Mutational analysis of a nanobody directed at a Dielma fastidiosa carbohydrate binding protein

A surface that mixes nonpolar side chains, acidic groups and exposed backbone poses a chemical problem: a binder must cover the hydrocarbon without depriving the polar groups of partners. Such a site, on the carbohydrate binding protein with a CBMX2 domain from Dielma fastidiosa, was the target of a 125-residue nanobody. None of these nanobodies was made or assayed, and all structures and binding effects are predictions.

Target sequence (possibly one domain of the protein): MTFVVAEGNVSAIKNHTATVNPANYTIENGTISFTVEYLETLSVGEKNLTVITDKGNVPLKIIVVDTE

Starting nanobody: QVQLVESGGGSVQAGGSLRLSCAASGSISRGLSLGWFRQAPGKEREGVAALDQDDGSPYYANSVKGRFTVSLDNAKNTVYLQMNSLKPEDTALYYCAAVRLVVTRRGFILTVDYWGQGTQVTVSA

Numbering is sequential along each chain and follows no antibody scheme. In the starting model, the nanobody's CDR3 loop ran alongside the target's C-terminal strand, forming backbone hydrogen bonds with target I63, V65 and T67, and also reached target M1, L39 and E40. All mutations lay in CDR3. Each variant was built from, and compared with, the best design so far, termed the incumbent.

(1) R to G at position 106, with F to N at position 108, was strongly disfavored by the calculation. Nanobody R106 had hydrogen-bonded through its backbone to target T67 and touched E68, while F108 had paired with the backbone of target V65 and covered V65 and T67. The variant could not be placed reliably. Lost aromatic cover or added flexibility could have been responsible.

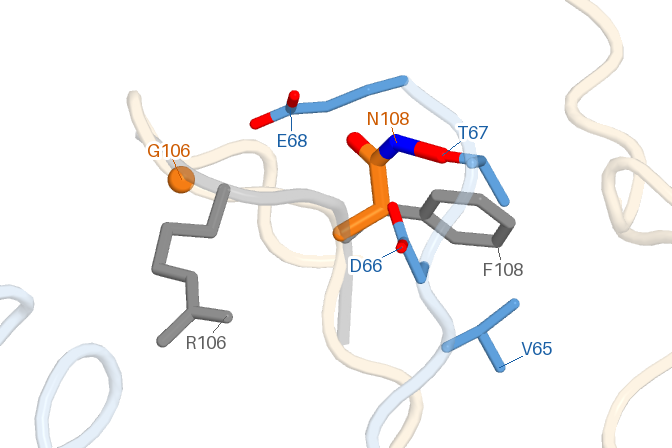
F to N at position 108 and R to G at position 106 near target V65, D66, T67 and E68, with old side chains gray, new ones orange and target residues blue. Dashes in these pictures mark polar contacts in a single prediction; a bond that most other predictions lack is treated as absent in the text.

(2) The calculation disfavored V to A at position 102 combined with L to N at position 110. Nanobody V102 had rested against target M1 and L39, and L110 had shared a backbone hydrogen bond with target I63. No dependable binding geometry emerged. Alanine may have covered the nonpolar patch too thinly, and asparagine is a poor strand former, but their effects were not separated.

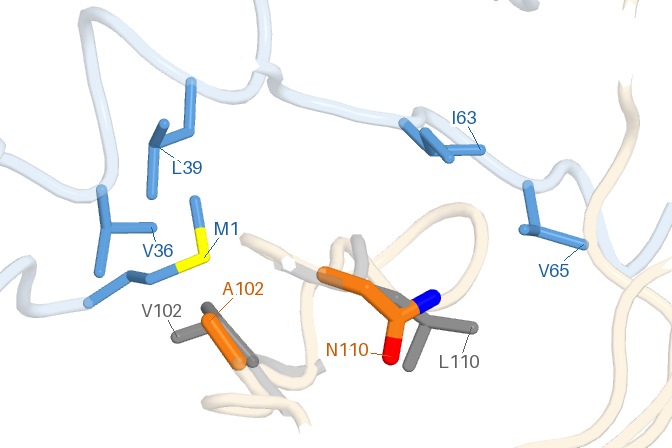
L to N at position 110 and V to A at position 102, with target M1, L39 and I63.

(3) R to Y at position 106, L to A at position 110 and V to L at position 112 together made little difference. Nanobody Y106 and A110 kept their backbone bonds to target T67 and I63, although contact with target E68 lapsed. Nanobody L112 paired with target K61 and lay against I63. Framework R45 gained a salt bridge to target E46, while nanobody R105 lost its bond to target E40. Gains and losses may have cancelled.

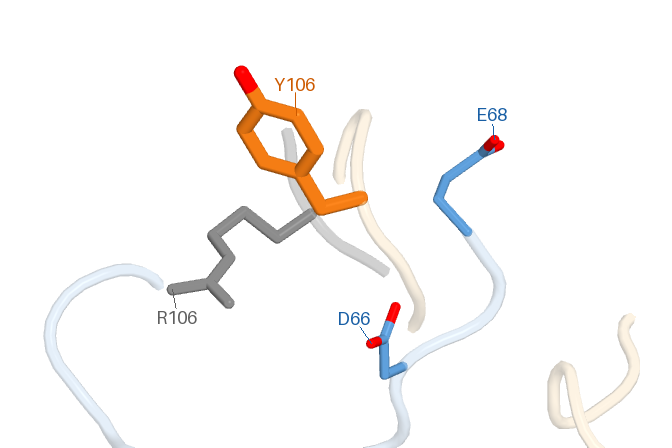
R to Y at position 106, beside target D66 and E68.

(4) L to T at position 110 was neither favored nor disfavored. Threonine preserved the main-chain pairing with target I63 and added a side-chain hydrogen bond to that residue's backbone. Framework E44 and W115 also gained contacts, with target E46 and I63 respectively. These additions did not displace the starting design.

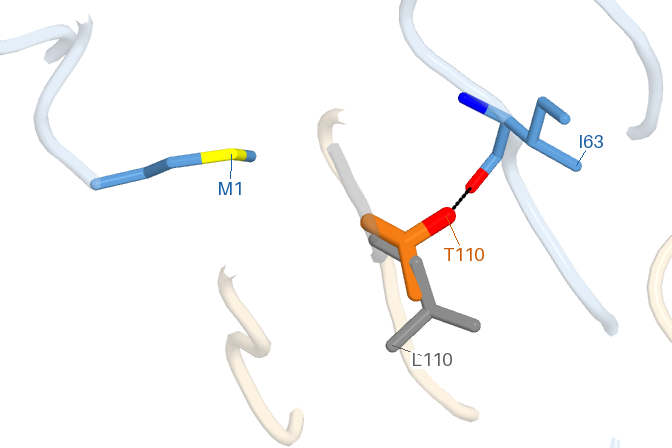
L to T at position 110, with target M1 and I63.

(5) A variant carrying V to P at position 103, T to S at position 104 and R to M at position 106 was disfavored. Nanobody V103 had made no consistent contact, T104 had touched target E40, and R106 had engaged target T67 and E68. The new complex was too uncertain to interpret, although proline could have distorted the loop without touching the target.

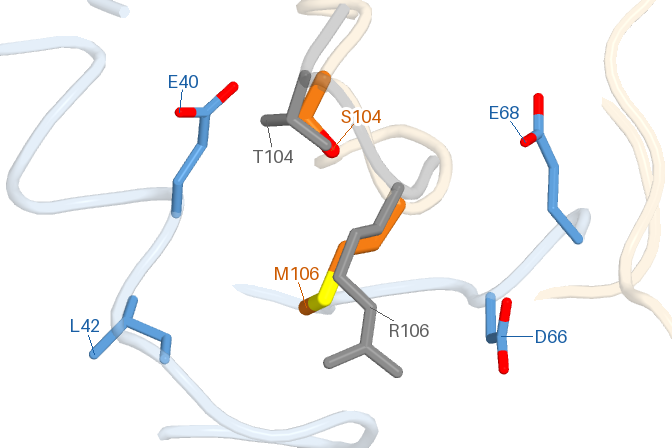
R to M at position 106 and T to S at position 104, near target E40, D66 and E68.

(6) G to R at position 107 was favored by the calculation. The glycine had only grazed target V65 and T67. Arginine lay across target V64 and V65, hydrogen-bonded to the L42 backbone and formed a salt bridge with D66. Its long aliphatic stem and charged tip apparently suited this mixed surface, outweighing a lost bond between nanobody R105 and target E40. This variant became the incumbent.

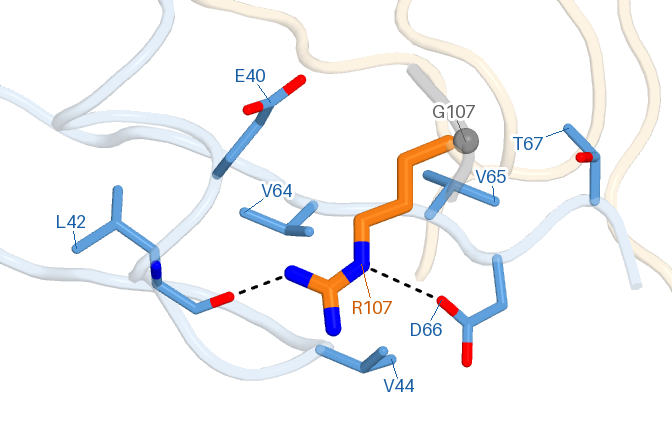
G to R at position 107, among target L42, V64, V65 and D66.

(7) With T to E at position 111, the prediction was essentially unchanged. Threonine had contacted target M1 and I62, whereas glutamate contacted F3, L60 and I62, and nanobody V112 gained a backbone bond to target K61. The cost of placing a carboxylate among nonpolar residues may have offset the longer reach. The mutation was not retained.

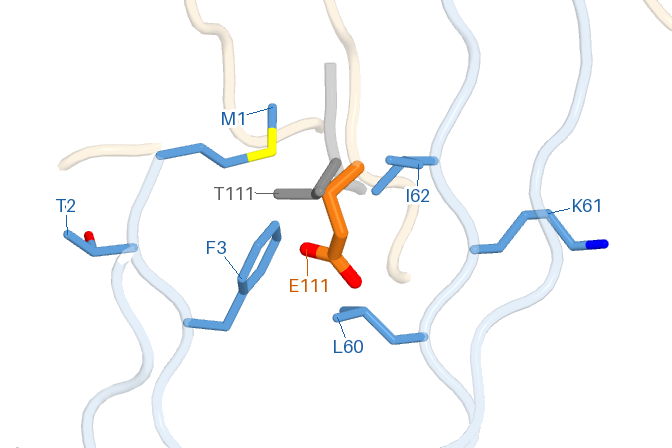
T to E at position 111, with target M1, F3, L60 and I62.

(8) The calculation favored L to T at position 110 together with T to L at position 111. Nanobody T110 again added a bond to the target I63 backbone, and L111 contacted target M1 and I62, as threonine had. Nanobody V112 and W115 engaged target K61, and framework E44 bonded to the target E46 backbone. Because T110 alone had been neutral earlier, leucine's better match to nonpolar neighbors plausibly contributed, though it was never tested alone. Both mutations entered the incumbent.

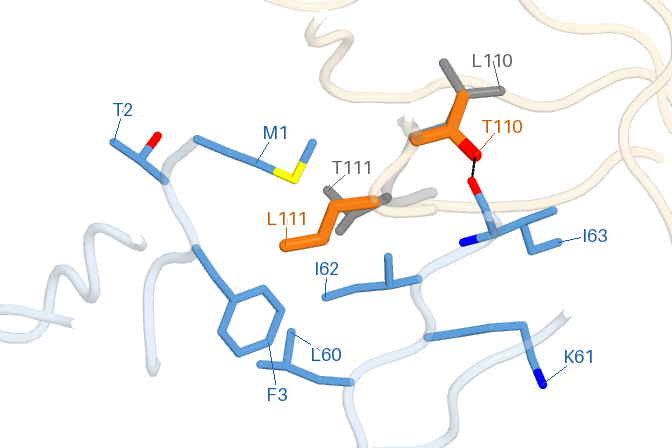
T to L at position 111 and L to T at position 110, with target M1, K61, I62 and I63.

(9) R to K at position 100, F to L at position 108 and I to G at position 109 were, as a set, heavily disfavored. In the incumbent, nanobody R100 touched target T2 and bonded to its backbone, F108 covered target V65 and T67, and I109 met target L39 and V64. The variant had no trustworthy placement. Removing the side chain at 109 may have both exposed nonpolar surface and loosened the strand.

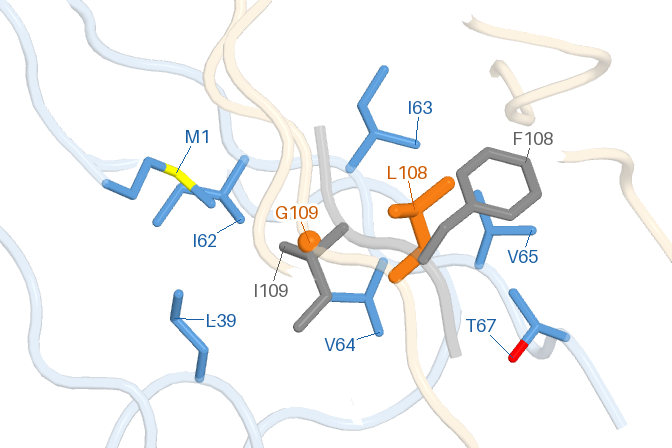
F to L at position 108 and I to G at position 109, near target L39, V64, V65 and T67.

(10) Combining T to Y at position 104, I to P at position 109 and L to I at position 111 was strongly disfavored. The original residues had contacted target E40, L39 with V64, and M1 with I62, respectively, and their replacements could not be located with confidence. Proline lacks an amide hydrogen and restricts the backbone, so it may have disrupted the strand pairing on either side.

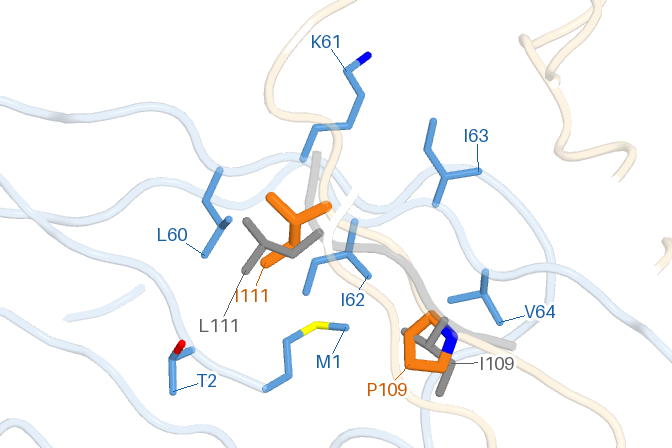
L to I at position 111 and I to P at position 109, near target M1, I62 and V64.

(11) R to Y at position 100, L to V at position 101 and I to P at position 109 were disfavored by a wide margin. Nanobody L101 had only brushed target M1, whereas R100 had bonded to target T2 and I109 had covered target L39 and V64. The binding mode was again unresolved. Proline was shared with the preceding variant, but loss of the arginine was also a possible cause.

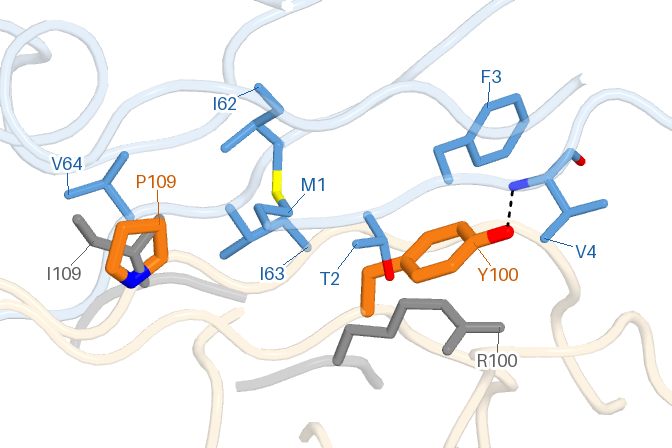
I to P at position 109 and R to Y at position 100, with target T2 and V64.

(12) The calculation strongly disfavored R to K at position 107, F to Q at position 108 and I to L at position 109 in combination. Nanobody R107 had bonded to the backbones of target E40 and L42 and formed a salt bridge with D66, while F108 and I109 had covered the neighboring strand. No reliable complex was obtained. Lysine keeps the charge but lacks arginine's broad array of hydrogen-bond donors, and glutamine forfeits the ring; either might have mattered.

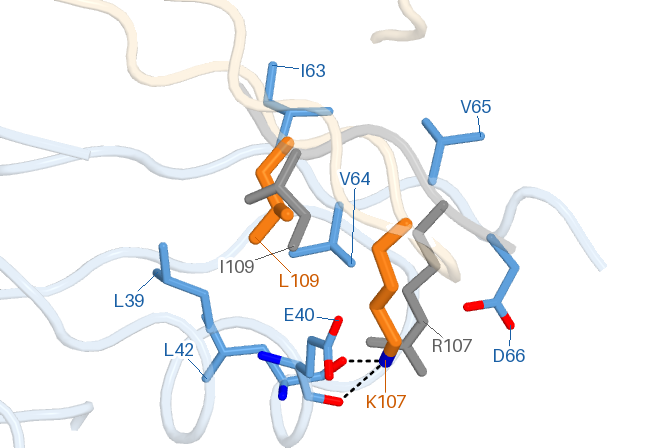
R to K at position 107 and I to L at position 109, among target L39, E40, L42, V64 and D66.

(13) R to F at position 100, paired with F to H at position 108, was heavily disfavored. The former contacts with target T2, V65 and T67 gave way to an uncertain arrangement. Phenylalanine cannot reproduce arginine's side-chain hydrogen bond, and histidine offers a smaller, more polar ring, so both ends of this part of the loop may have suffered.

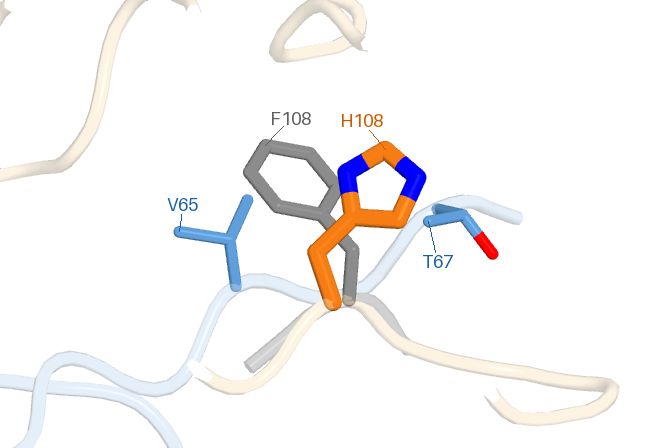
F to H at position 108, beside target V65 and T67.

(14) F to E at position 108, on its own, was strongly disfavored by the calculation. Where the ring had covered target V65 and T67, glutamate left the nanobody without a well-defined placement. This single change showed that the position was sensitive, probably because it exchanged nonpolar cover for a negative charge near the target's acidic C terminus.

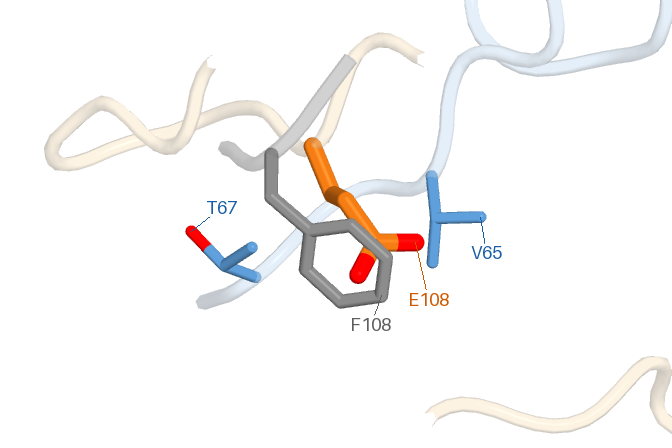
F to E at position 108, beside target V65 and T67.

(15) R to S at position 100 with L to A at position 101 was also disfavored by a large margin. Serine lost the hydrogen bond to target T2 and scarcely reached it, and alanine made no lasting contact. Nanobody R106 lost a salt bridge to target E68, and R107 its bond to target E40. Shortening these side chains may thus have unsettled more distant parts of the loop.

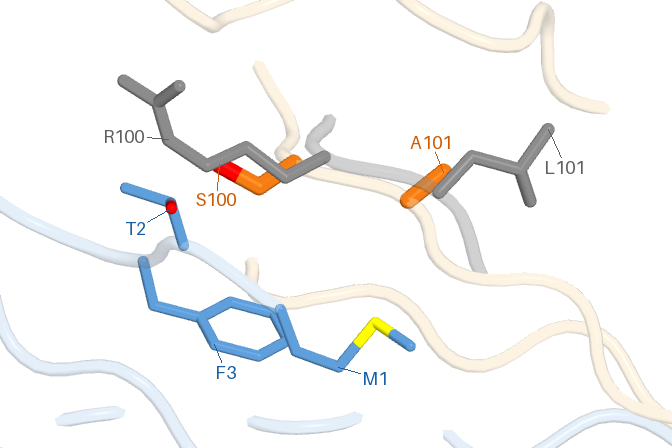
R to S at position 100 and L to A at position 101, near target M1, T2 and F3.

(16) The calculation heavily disfavored R to Y at position 105 together with L to Y at position 111. Position 105 remained peripheral, with only glancing contacts. Nanobody Y111 touched target M1, F3 and L60 but no longer I62, and nanobody V112 and W115 both lost hold of target K61. The bulky ring may have pushed this end of the strand away.

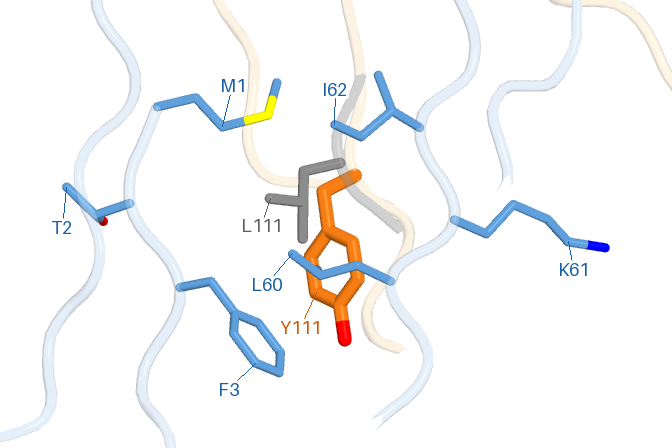
L to Y at position 111, with target M1, F3, L60, K61 and I62.

(17) R to Y at position 100, L to W at position 111 and V to Q at position 112 were jointly and strongly disfavored. Nanobody Y100 lost the bond to target T2, although W111 made its own bond to that backbone and touched target M1, L60 and I62. Nanobody Q112 contacted target I63 instead of pairing with K61, and W115 also left K61. As with tyrosine, a large ring at 111 coincided with weaker engagement of K61, suggesting crowding.

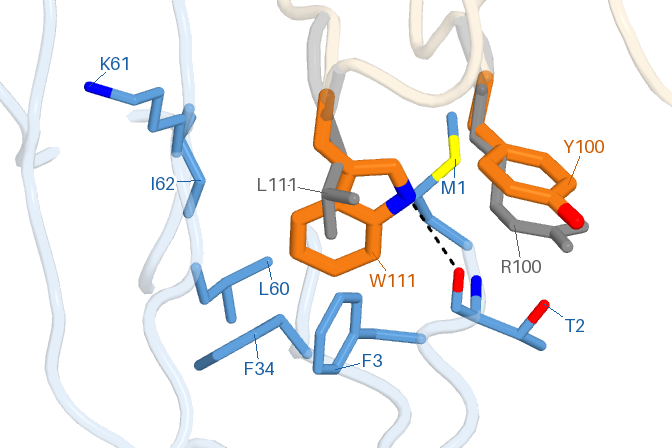
L to W at position 111 and R to Y at position 100, among target M1, T2, L60, K61 and I62.

(18) V to N at position 102, F to Y at position 108 and T to S at position 110 were disfavored as a group. Nanobody N102 and Y108 kept their predecessors' contacts. S110 retained main-chain pairing with target I63 but lost the side-chain bond, and nanobody R107 lost its bond to target E40. Setting a polar amide against target M1 and L39 may have added a desolvation cost.

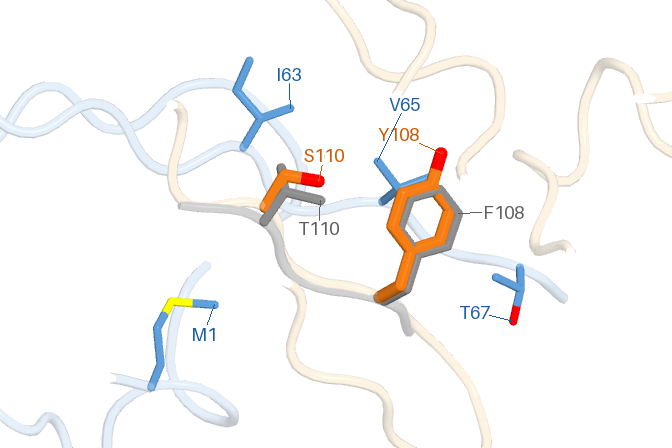
F to Y at position 108 and T to S at position 110, with target I63, V65 and T67.

(19) T to L at position 104, R to G at position 106 and I to V at position 109 were favored by the calculation. Nanobody L104 reached target L39 as well as E40, while V109 kept target V64 and exchanged L39 for M1. G106 gave up the salt bridge to target E68 but kept its backbone bonds to T67. Nanobody R107 gained a backbone bond to target T67, and framework N62 bonded to the target E68 backbone. Redistributed nonpolar cover and a more adaptable turn may both have helped. All three mutations were retained.

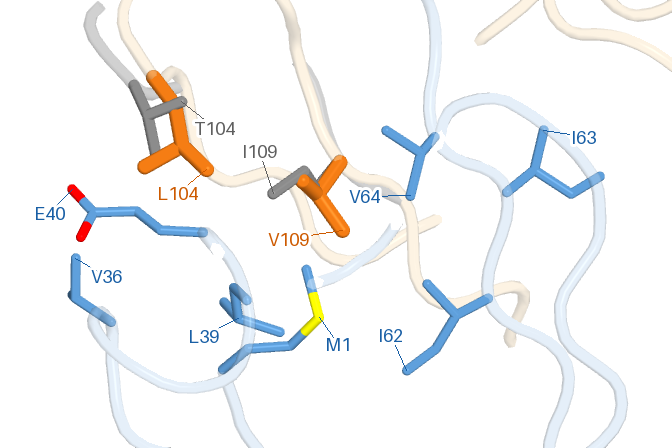
I to V at position 109 and T to L at position 104, with target M1, L39, E40 and V64.

Variant 19 was the best design overall, carrying L104, G106, R107, V109, T110 and L111. It was strongly favored over the starting nanobody, and its interface was predicted with confidence.

Final nanobody: QVQLVESGGGSVQAGGSLRLSCAASGSISRGLSLGWFRQAPGKEREGVAALDQDDGSPYYANSVKGRFTVSLDNAKNTVYLQMNSLKPEDTALYYCAAVRLVVLRGRFVTLVDYWGQGTQVTVSA

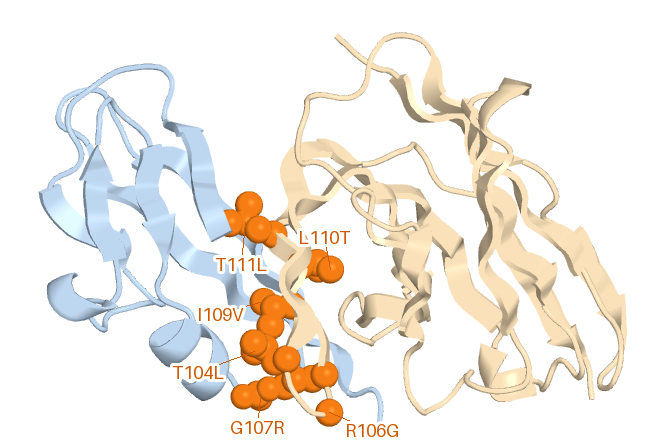
The final complex, with the target pale blue, the nanobody pale orange and side chains that differ from the start shown as orange spheres.

Taken together, the predictions favored a binder that paired its backbone with target K61, I63, V65 and T67, here through positions 112, 110, 108 and 106. Side-chain identity appeared less critical at 106 and 110, although threonine at 110 supplied an additional bond. Aliphatic residues at 102, 104, 109 and 111 suited the nonpolar surface formed by target M1, F3, L39, L60, I62 and V64, and phenylalanine at 108 suited V65 and T67. Arginine at 107 was the only individually demonstrated gain; in the final model it bonded to the backbones of target E40 and L42, without the earlier D66 salt bridge. Arginine at 100 bonded to target T2, and every variant replacing it was strongly disfavored, though none changed it alone.

The clearest substitution to avoid was glutamate at 108. On the weaker evidence of combined mutations, the predictions also argued against other replacements of that phenylalanine, proline or glycine at 109, large aromatic residues at 111, and smaller or polar residues at 102.